This site asks a binder to solve two chemical problems at once: cover a patch of exposed tryptophan, leucine and valine side chains, and accommodate the charged residues and loop backbone around it. Burying the nonpolar surface is generally favorable, but any polar group covered along with it loses water and needs a new partner.

The target is a response regulatory domain-containing protein, or one domain of it: MSTADPAARGPRILLYSDDVDAREQVRLAVGRRLGRGEPDIEWTEVATADAAIAATEAGGLDVLVLDGEADKVGGLGLCRQLKDEVYACPPVVVLTGRPQDAWLASWSNADAVVSRPFDPVVLHAAIADIVHAGASGR

The starting design is a 79-residue minibinder: QKKEIRELKLEIYNVIVKIFRKIIEKFEKLESGGGDIKKIKKLKKRIKIFSAIHEYVKKNDNVEELKEILKELLDEEKR

Modelled complex:
């Protein structure tokens, strides 16, 4: 079943944050699957901007989740650079510290923004909507 | 040289984000404190300036200019 067809594999999500607890919170909020009967999410977790850029350039990712509060290289600036420089950059969800940072997420050219504290329903829906829209538009 | 340009641009974008956050924080304080229209206009002008700097940096691959821009932005961010 899933062993023969790449389209049967789960969504591939990059999760960038230098904060291990933030990455765990995101994974717990989103859960194992984006919807009932769907394949398990394949997470790629990275703690540095260089690793995020390399993973994005390698291709095969369905959505990027970037922590706008990452200490050394924030996800907002990283999102701006990826959108400017990576061919066919996947959709990006940026995690912000405050609702007022929504303008910065727009500046970064992010596809969605979710502010802290994370509502699991909102975060899950933001990611699922992006992934499901990409699958239907193929 | 491409890697160096990419790294410089990323550093610049991150400093611009920090400057924008300080501007937004000042804007919120002014609005909650009764709103000084002159100071609000000045903050909006600063947003336009740094947005224009971003657009210039996006199209500029000159390493020396990018280094100079980064130095000036770092000085600004410390204010």
């Amino acid at each position: 079943m899933s062993t023969a067809d790449p389209a049967a594999r789960g969504p591939r999500i990059l999760l960038y944050s230098d904060d291990v607890d933030a990455r765990e919170q995101v994974r717990l909020a989103v859960g194992r699957r984006l919807g009932r009967g769907e394949p398990d999410i394949e997470w790629t977790e990275v703690a540095t901007a260089d690793a995020a850029i390399a993973a994005t350039e390698a291709g095969g990712l369905d959505v990027l989740v970037l922590d706008g509060e990452a200490d050394k290289v924030g996800g907002l600036g990283l999102c701006r650079q990826l959108k400017d420089e990576v061919y066919a950059c996947p959709p990006v969800v940026v995690l912000t510290g405050r609702p007022q940072d929504a303008w910065l997420a727009s500046w970064s050219n992010a596809d969605a923004v979710v502010s802290r504290p994370f509502d699991p329903v909102v975060l899950h829906a933001a990611i699922a909507d992006i992934v499901h829209a990409g699958a239907s538009g193929r | 040289q491409k890697k160096e340009i990419r790294e410089l641009k990323l550093e610049i974008y991150n400093v611009i984000v920090k400057i924008f956050r300080k501007i937004i924080e000042k804007f919120e304080k002014l609005e909650s404190g009764g709103g000084d229209i002159k100071k609000i206009k000045k903050l909006k002008k600063r947003i336009k300036i740094f947005s224009a700097i971003h657009e210039y940096v996006k199209k500029n691959d000159n390493v020396e200019e990018l280094k100079e821009i980064l130095k000036e932005l770092l000085d600004e961010e410390k204010r």

All structures and effects on binding described here are computed, not measured.

Binder helix 1 supplies most of the starting interface. Its L10, V17, F20 and I24 lie along the nonpolar surface, which runs from target V73 and L78 to target W103, L104 and W107. Binder helix 2 adds I47, H54 and K58. Each trial alters the best design so far, which I call the parent.

## Trial 1: R6Y and R21N

With R6Y and R21N, the interface is predicted to become far weaker. In the parent, binder R6 rests against target I53, pairs with target E57 and makes a backbone hydrogen bond with target Q81. Further along helix 1, R21 pairs with target E69, hydrogen bonds to the backbone of target G68 and leans on target L104.

Neither replacement is positively charged, so losing the salt bridges is a plausible cause. The variant cannot be placed reliably on the target, however, and the two changes cannot be judged separately. Both arginines stay.

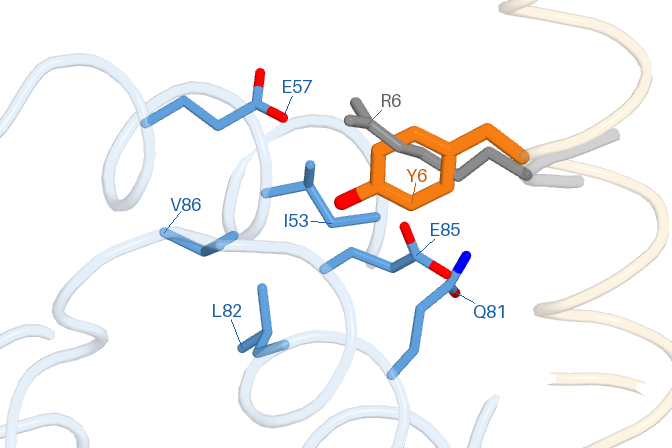
R6Y near target I53, E57 and Q81, with the old side chain in gray, the new one in orange and target residues in blue. Dashes in these pictures mark polar contacts in a single prediction; some don't hold up in repeat predictions, and the text doesn't count them.

## Trial 2: S51V

The modelled interface for S51V is better than the parent's. Serine at this helix 2 position has no consistent contact with the target, whereas valine sits against target W103. The likely gain is that a small nonpolar side chain covers part of an indole ring that the serine leaves unused. S51V is carried forward.

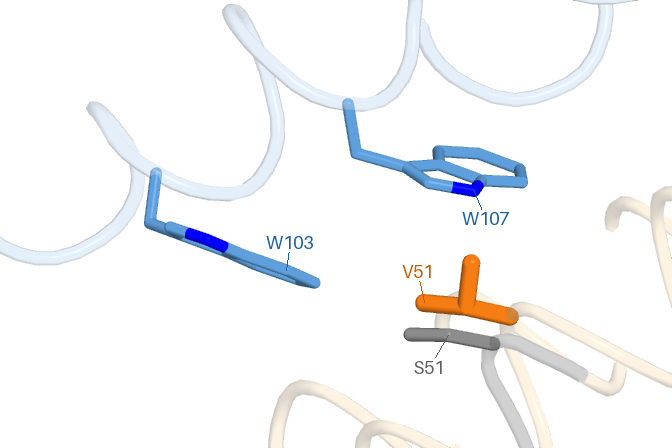
S51V beside target W103 and W107.

## Trial 3: K9I and K58I

Relative to the parent, K9I with K58I is predicted to strongly disfavor complex formation. Binder K9, on helix 1, only grazes target Q81 and E85. Binder K58, on helix 2, forms a salt bridge with target D84, though it also lies near the like charge of target R80.

No dependable bound structure emerges for the variant. Replacing two positive charges near acidic residues with branched hydrocarbon may be the trouble, but neither change is isolated here. The parent is kept.

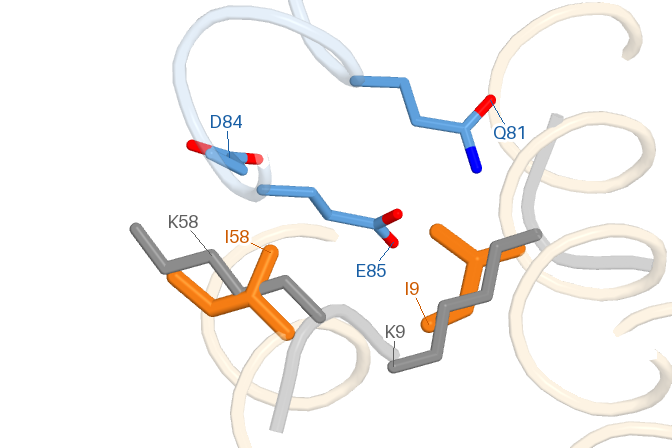
K9I and K58I with target Q81, D84 and E85.

## Trial 4: I24K

Within the binder, I24K sharply lowers predicted affinity. The parent's isoleucine, on helix 1, contacts target L104. Lysine lies against target Q100 and W103 instead, and binder V51 loses its contact with that tryptophan. A charged side chain here seems both to give up leucine packing and to disturb the neighboring helix's fit, so the cost of a change can extend beyond its own position. I24 stays.

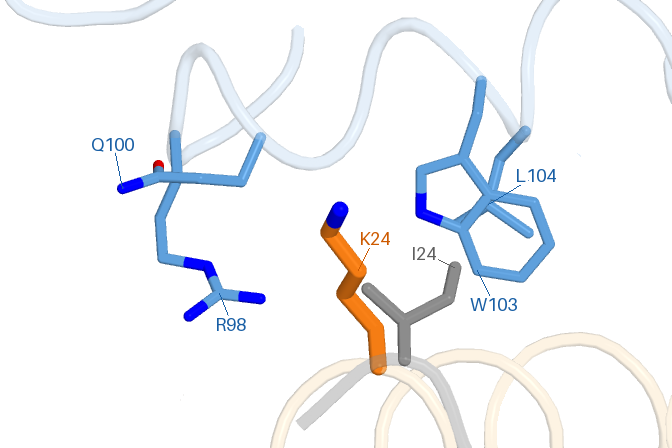
I24K among target R98, Q100, W103 and L104.

## Trial 5: V51L and K58A

The variant carrying V51L and K58A is expected to bind more weakly than its parent. Although leucine is larger than valine, it gives up the contact with target W103 and merely brushes target W107. Alanine at binder position 58 loses the salt bridge to target D84 and hardly reaches that residue.

Binder I24 picks up a contact with target W103, apparently too little to compensate. Either loss could explain the result, and neither change is kept.

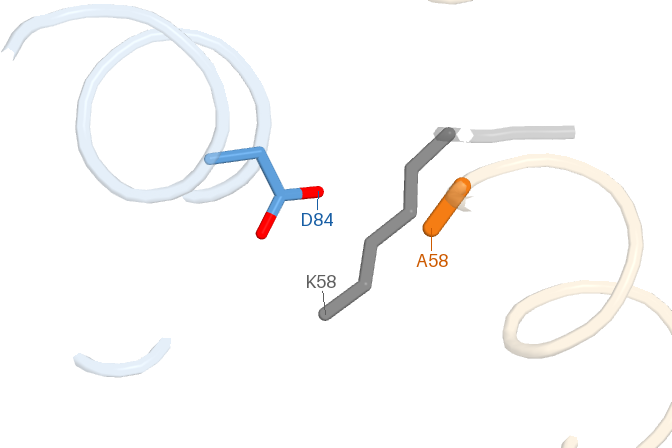
K58A opposite target D84.

## Trial 6: I24L and E28D

As for I24L with E28D, predicted binding is about the same. Leucine preserves the contact with target L104 and adds one with target Q100. A turn further along helix 1, the parent's E28 lies against target Q100, and the shorter aspartate has no steady partner.

The simplest reading is that position 24 accepts a similar nonpolar side chain and position 28 contributes little, although opposing effects could be cancelling. The parent is unchanged.

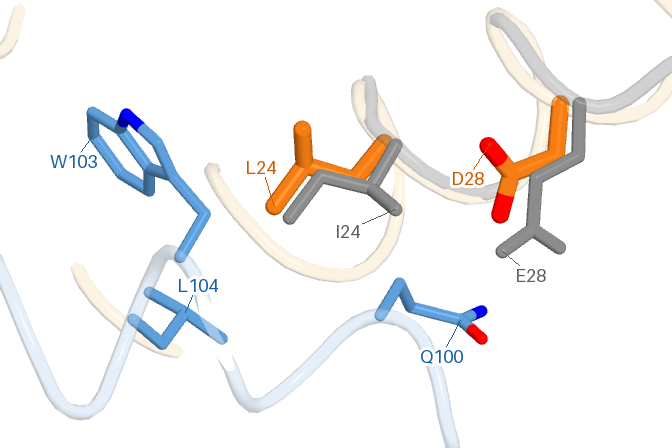
I24L and E28D with target Q100, W103 and L104.

## Trial 7: I24A and V51F

Under I24A and V51F, the computed interface becomes far weaker. In the parent, binder I24 covers target L104 and binder V51 covers target W103. The variant has no trustworthy bound arrangement, so its contacts are unknown. Alanine may leave a gap, phenylalanine may crowd the tryptophan, or both. Nonpolar bulk added on one helix need not replace bulk removed from the other. Both changes are dropped.

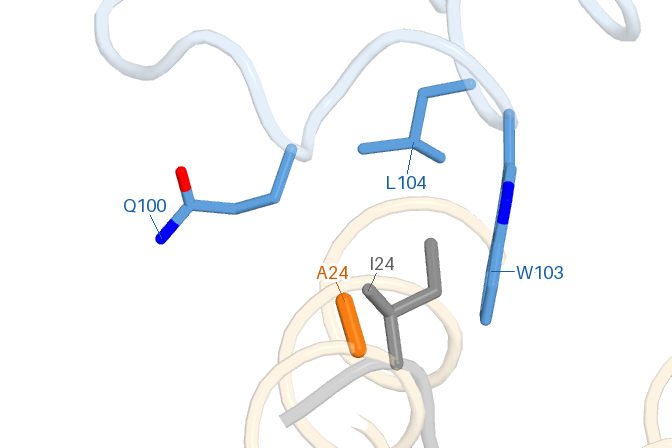
I24A near target Q100, W103 and L104.

## Trial 8: N14L

The modelled interface for N14L is worse than the parent's. Binder N14, in the middle of helix 1, touches target V73 and hydrogen bonds to the backbone of target G74 in the same loop. Leucine is similar in size and keeps the valine contact, but its side chain cannot hydrogen bond. This suggests that the amide earns its place by satisfying the loop backbone. N14 is retained.

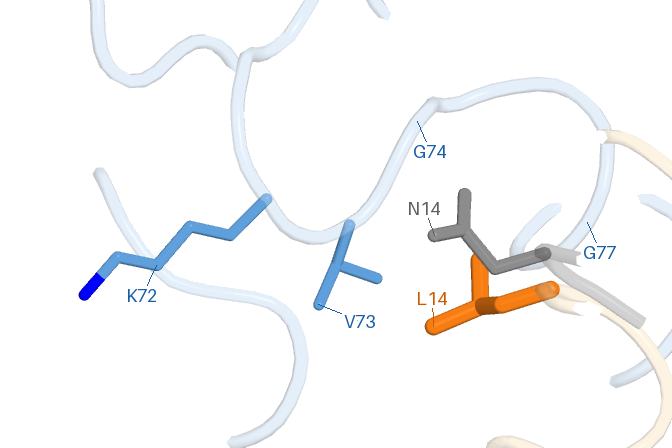
N14L against target K72, V73, G74 and G77.

## Trial 9: N14W

Compared with the parent, N14W is predicted to disfavor the complex by a wide margin. Tryptophan lies against target K72 and V73 and hydrogen bonds to the backbone of target K72, but the bond to target G74 is gone.

Both replacements for binder N14 lose that bond, which points to a specific interaction that a neighboring one does not replace. The ring's bulk might account for the larger penalty, though the contacts do not establish that. Asparagine stays.

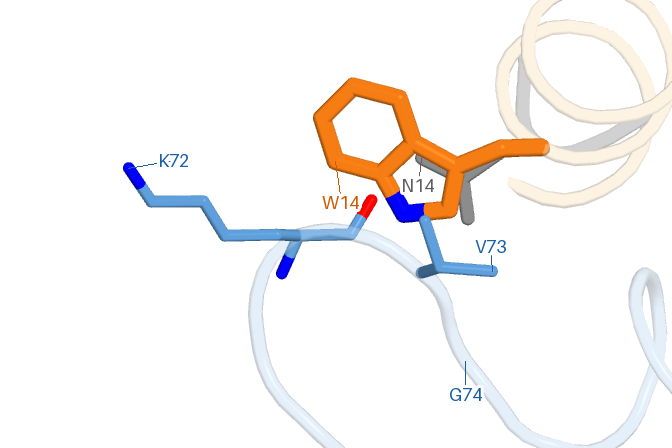
N14W beside target K72, V73 and G74.

## Trial 10: E28A

The E28A change leaves the binder's predicted affinity essentially unaltered. Glutamate touches target Q100 in the parent, and alanine makes no lasting contact. As with aspartate in trial 6, the contact disappears at no evident cost, suggesting that this part of helix 1 is peripheral. With nothing gained, E28 remains.

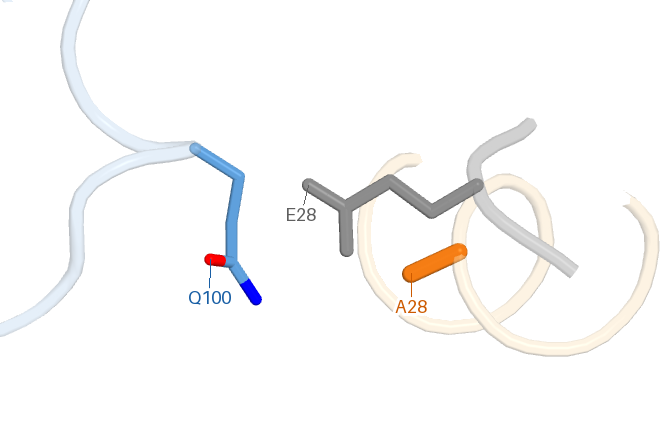
E28A next to target Q100.

## Trial 11: K58Q

Built from the parent, the K58Q variant is modelled as neither a stronger nor a weaker binder. Glutamine stays against target D84 and replaces the salt bridge with a hydrogen bond. It also removes the positive charge near target R80.

The lost attraction and the relieved repulsion may roughly balance. A neutral polar side chain therefore appears adequate here, but the parent keeps K58.

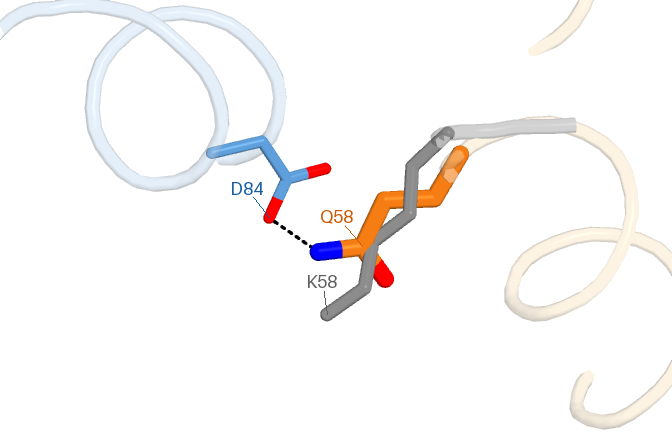
K58Q facing target D84.

## Trial 12: E25D and I37P

With E25D and I37P together, predicted binding improves. On helix 1, binder E25 forms a salt bridge with target R98, and aspartate preserves it. Position 37, in binder helix 2, has no regular contact with the target as either isoleucine or proline.

The contacts do not explain the gain. A shorter acid has less flexibility to lose on pairing, and proline could alter how helix 2 begins, but these are guesses and neither change can take the credit alone. Both are carried forward.

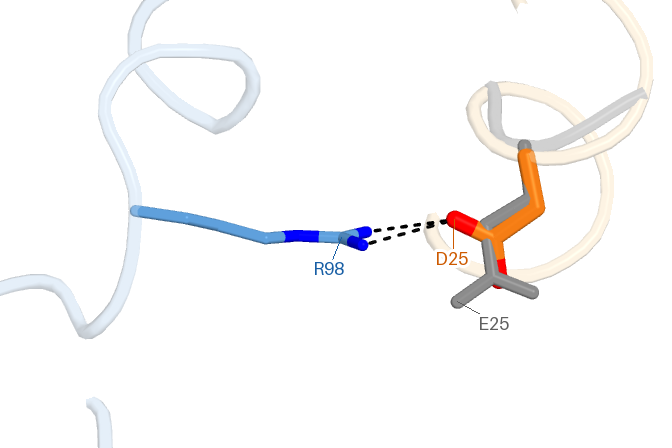
E25D with target R98.

## Trial 13: E28M

Under E28M, the interface is expected to be about as strong as before. Methionine rests against target Q100 just as glutamate does, without the charge. Acidic, small and long nonpolar side chains have now given similar results at binder position 28, so little seems to depend on it. The change is not kept.

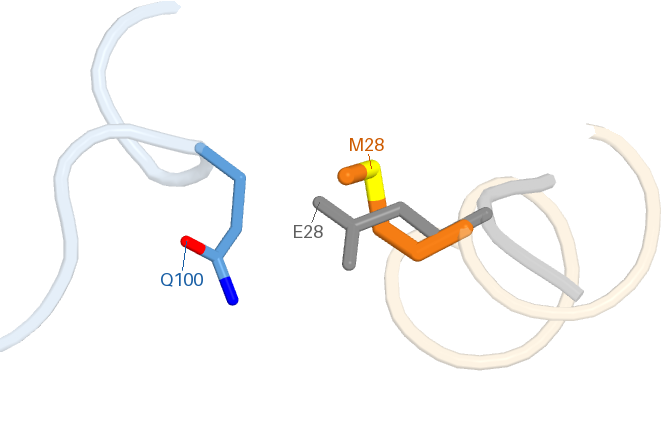
E28M alongside target Q100.

## Trial 14: F20E and R21F

The computed interface for F20E with R21F is far worse than the parent's. Binder F20 nestles among target W103, L104 and W107. Its neighbor R21 pairs with target E69 and D101, hydrogen bonds to the backbone of target G68 and touches target L104.

The variant finds no convincing position on the target. It presents an acid to the nonpolar cluster and an aromatic ring to the acidic residues, and either mismatch could plausibly be costly. Both changes are discarded.

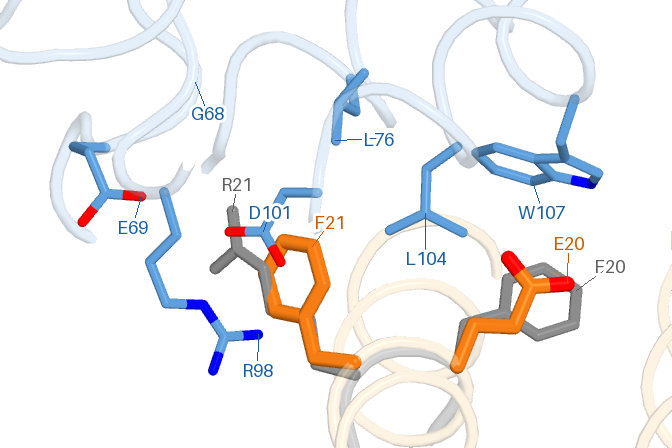
F20E and R21F with target G68, E69, D101, L104 and W107.

## Trial 15: F20M

Relative to the parent, F20M is predicted to disfavor binding. Methionine reaches the same target residues as phenylalanine, namely W103, L104 and W107, so the identity of the partners does not explain the loss. The difference probably lies in the quality of the fit: a rigid aromatic ring offers the tryptophans a broader surface than a narrow, flexible thioether. F20 stays.

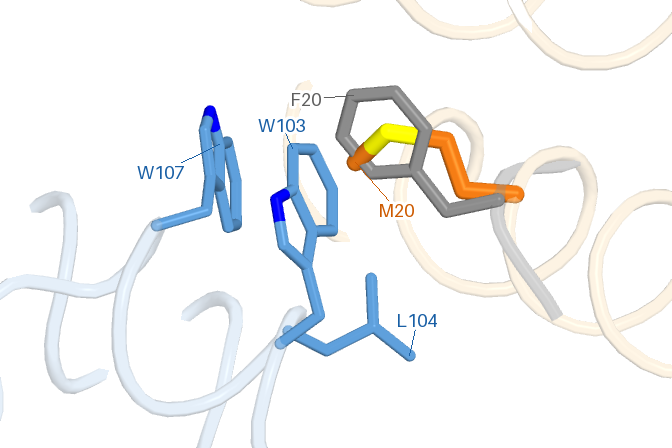
F20M among target W103, L104 and W107.

## Trial 16: Y13V

Within the binder, Y13V raises predicted affinity. Tyrosine on helix 1 spreads across target G77, R80 and Q81, while valine touches only the glycine.

Other contacts shift too. Binder L10 gains a backbone hydrogen bond with target Q81, and binder V17 trades target W107 for target L104. Binder R21 comes against target R98 and loses its bond to target G68, while binder H54 loses a hydrogen bond to target D84. The smaller side chain may let helix 1 settle into a better overall fit, although no single contact accounts for the gain. Y13V is carried forward.

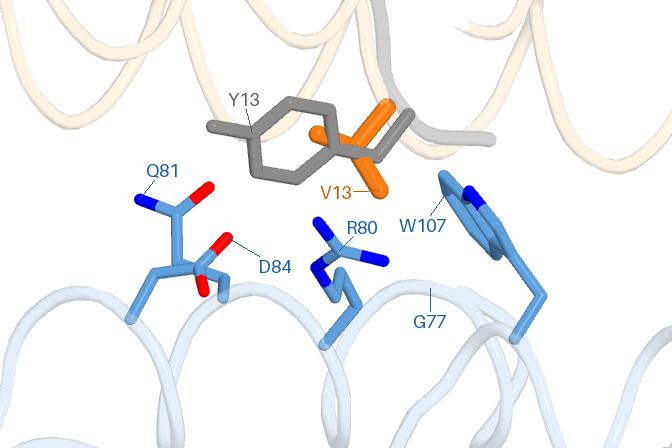
Y13V near target G77, R80 and Q81.

## The resulting design

The best design combines Y13V, E25D, I37P and S51V. It is predicted to bind far better than the starting design, and its interface is modelled with confidence.

Its sequence is: QKKEIRELKLEIVNVIVKIFRKIIDKFEKLESGGGDPKKIKKLKKRIKIFVAIHEYVKKNDNVEELKEILKELLDEEKR

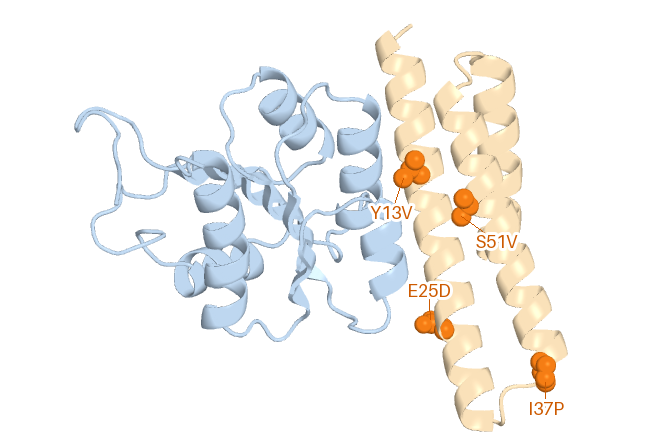
The whole final complex, with the target in pale blue, the binder in pale orange and side chains that differ from the start as orange spheres.

## What this target wants from a binder

The predictions favor a closely fitted nonpolar cover for target W103, L104 and W107. On the binder, that means an aromatic ring at 20, isoleucine or probably leucine at 24, and a compact valine at 51. Binder L10, V17, I47 and H54 extend the packing, though none is tested. At binder position 13, opposite target G77, valine is preferred to tyrosine even though it touches less.

Around that center, the models favor matched polar partners. Binder N14 satisfies the backbone of the target loop at K72 and G74. Binder R6 pairs with target E57, and binder R21 with target E69 and D101, although the evidence for both arginines comes from paired changes. Binder D25 pairs with target R98 and is favored in combination with P37. Lysine or glutamine at binder position 58 suits target D84, while binder position 28 is permissive.

The predictions argue against lysine at binder position 24, methionine at 20, and leucine or tryptophan at 14. With less certainty, because the changes come in pairs, they also argue against removing those arginines, putting an acid at 20, shrinking 24, enlarging 51, or making 9 and 58 nonpolar. Overall, they favor nonpolar side chains of well-matched size over the nonpolar patch, and polar ones wherever the target presents a charge or loop backbone.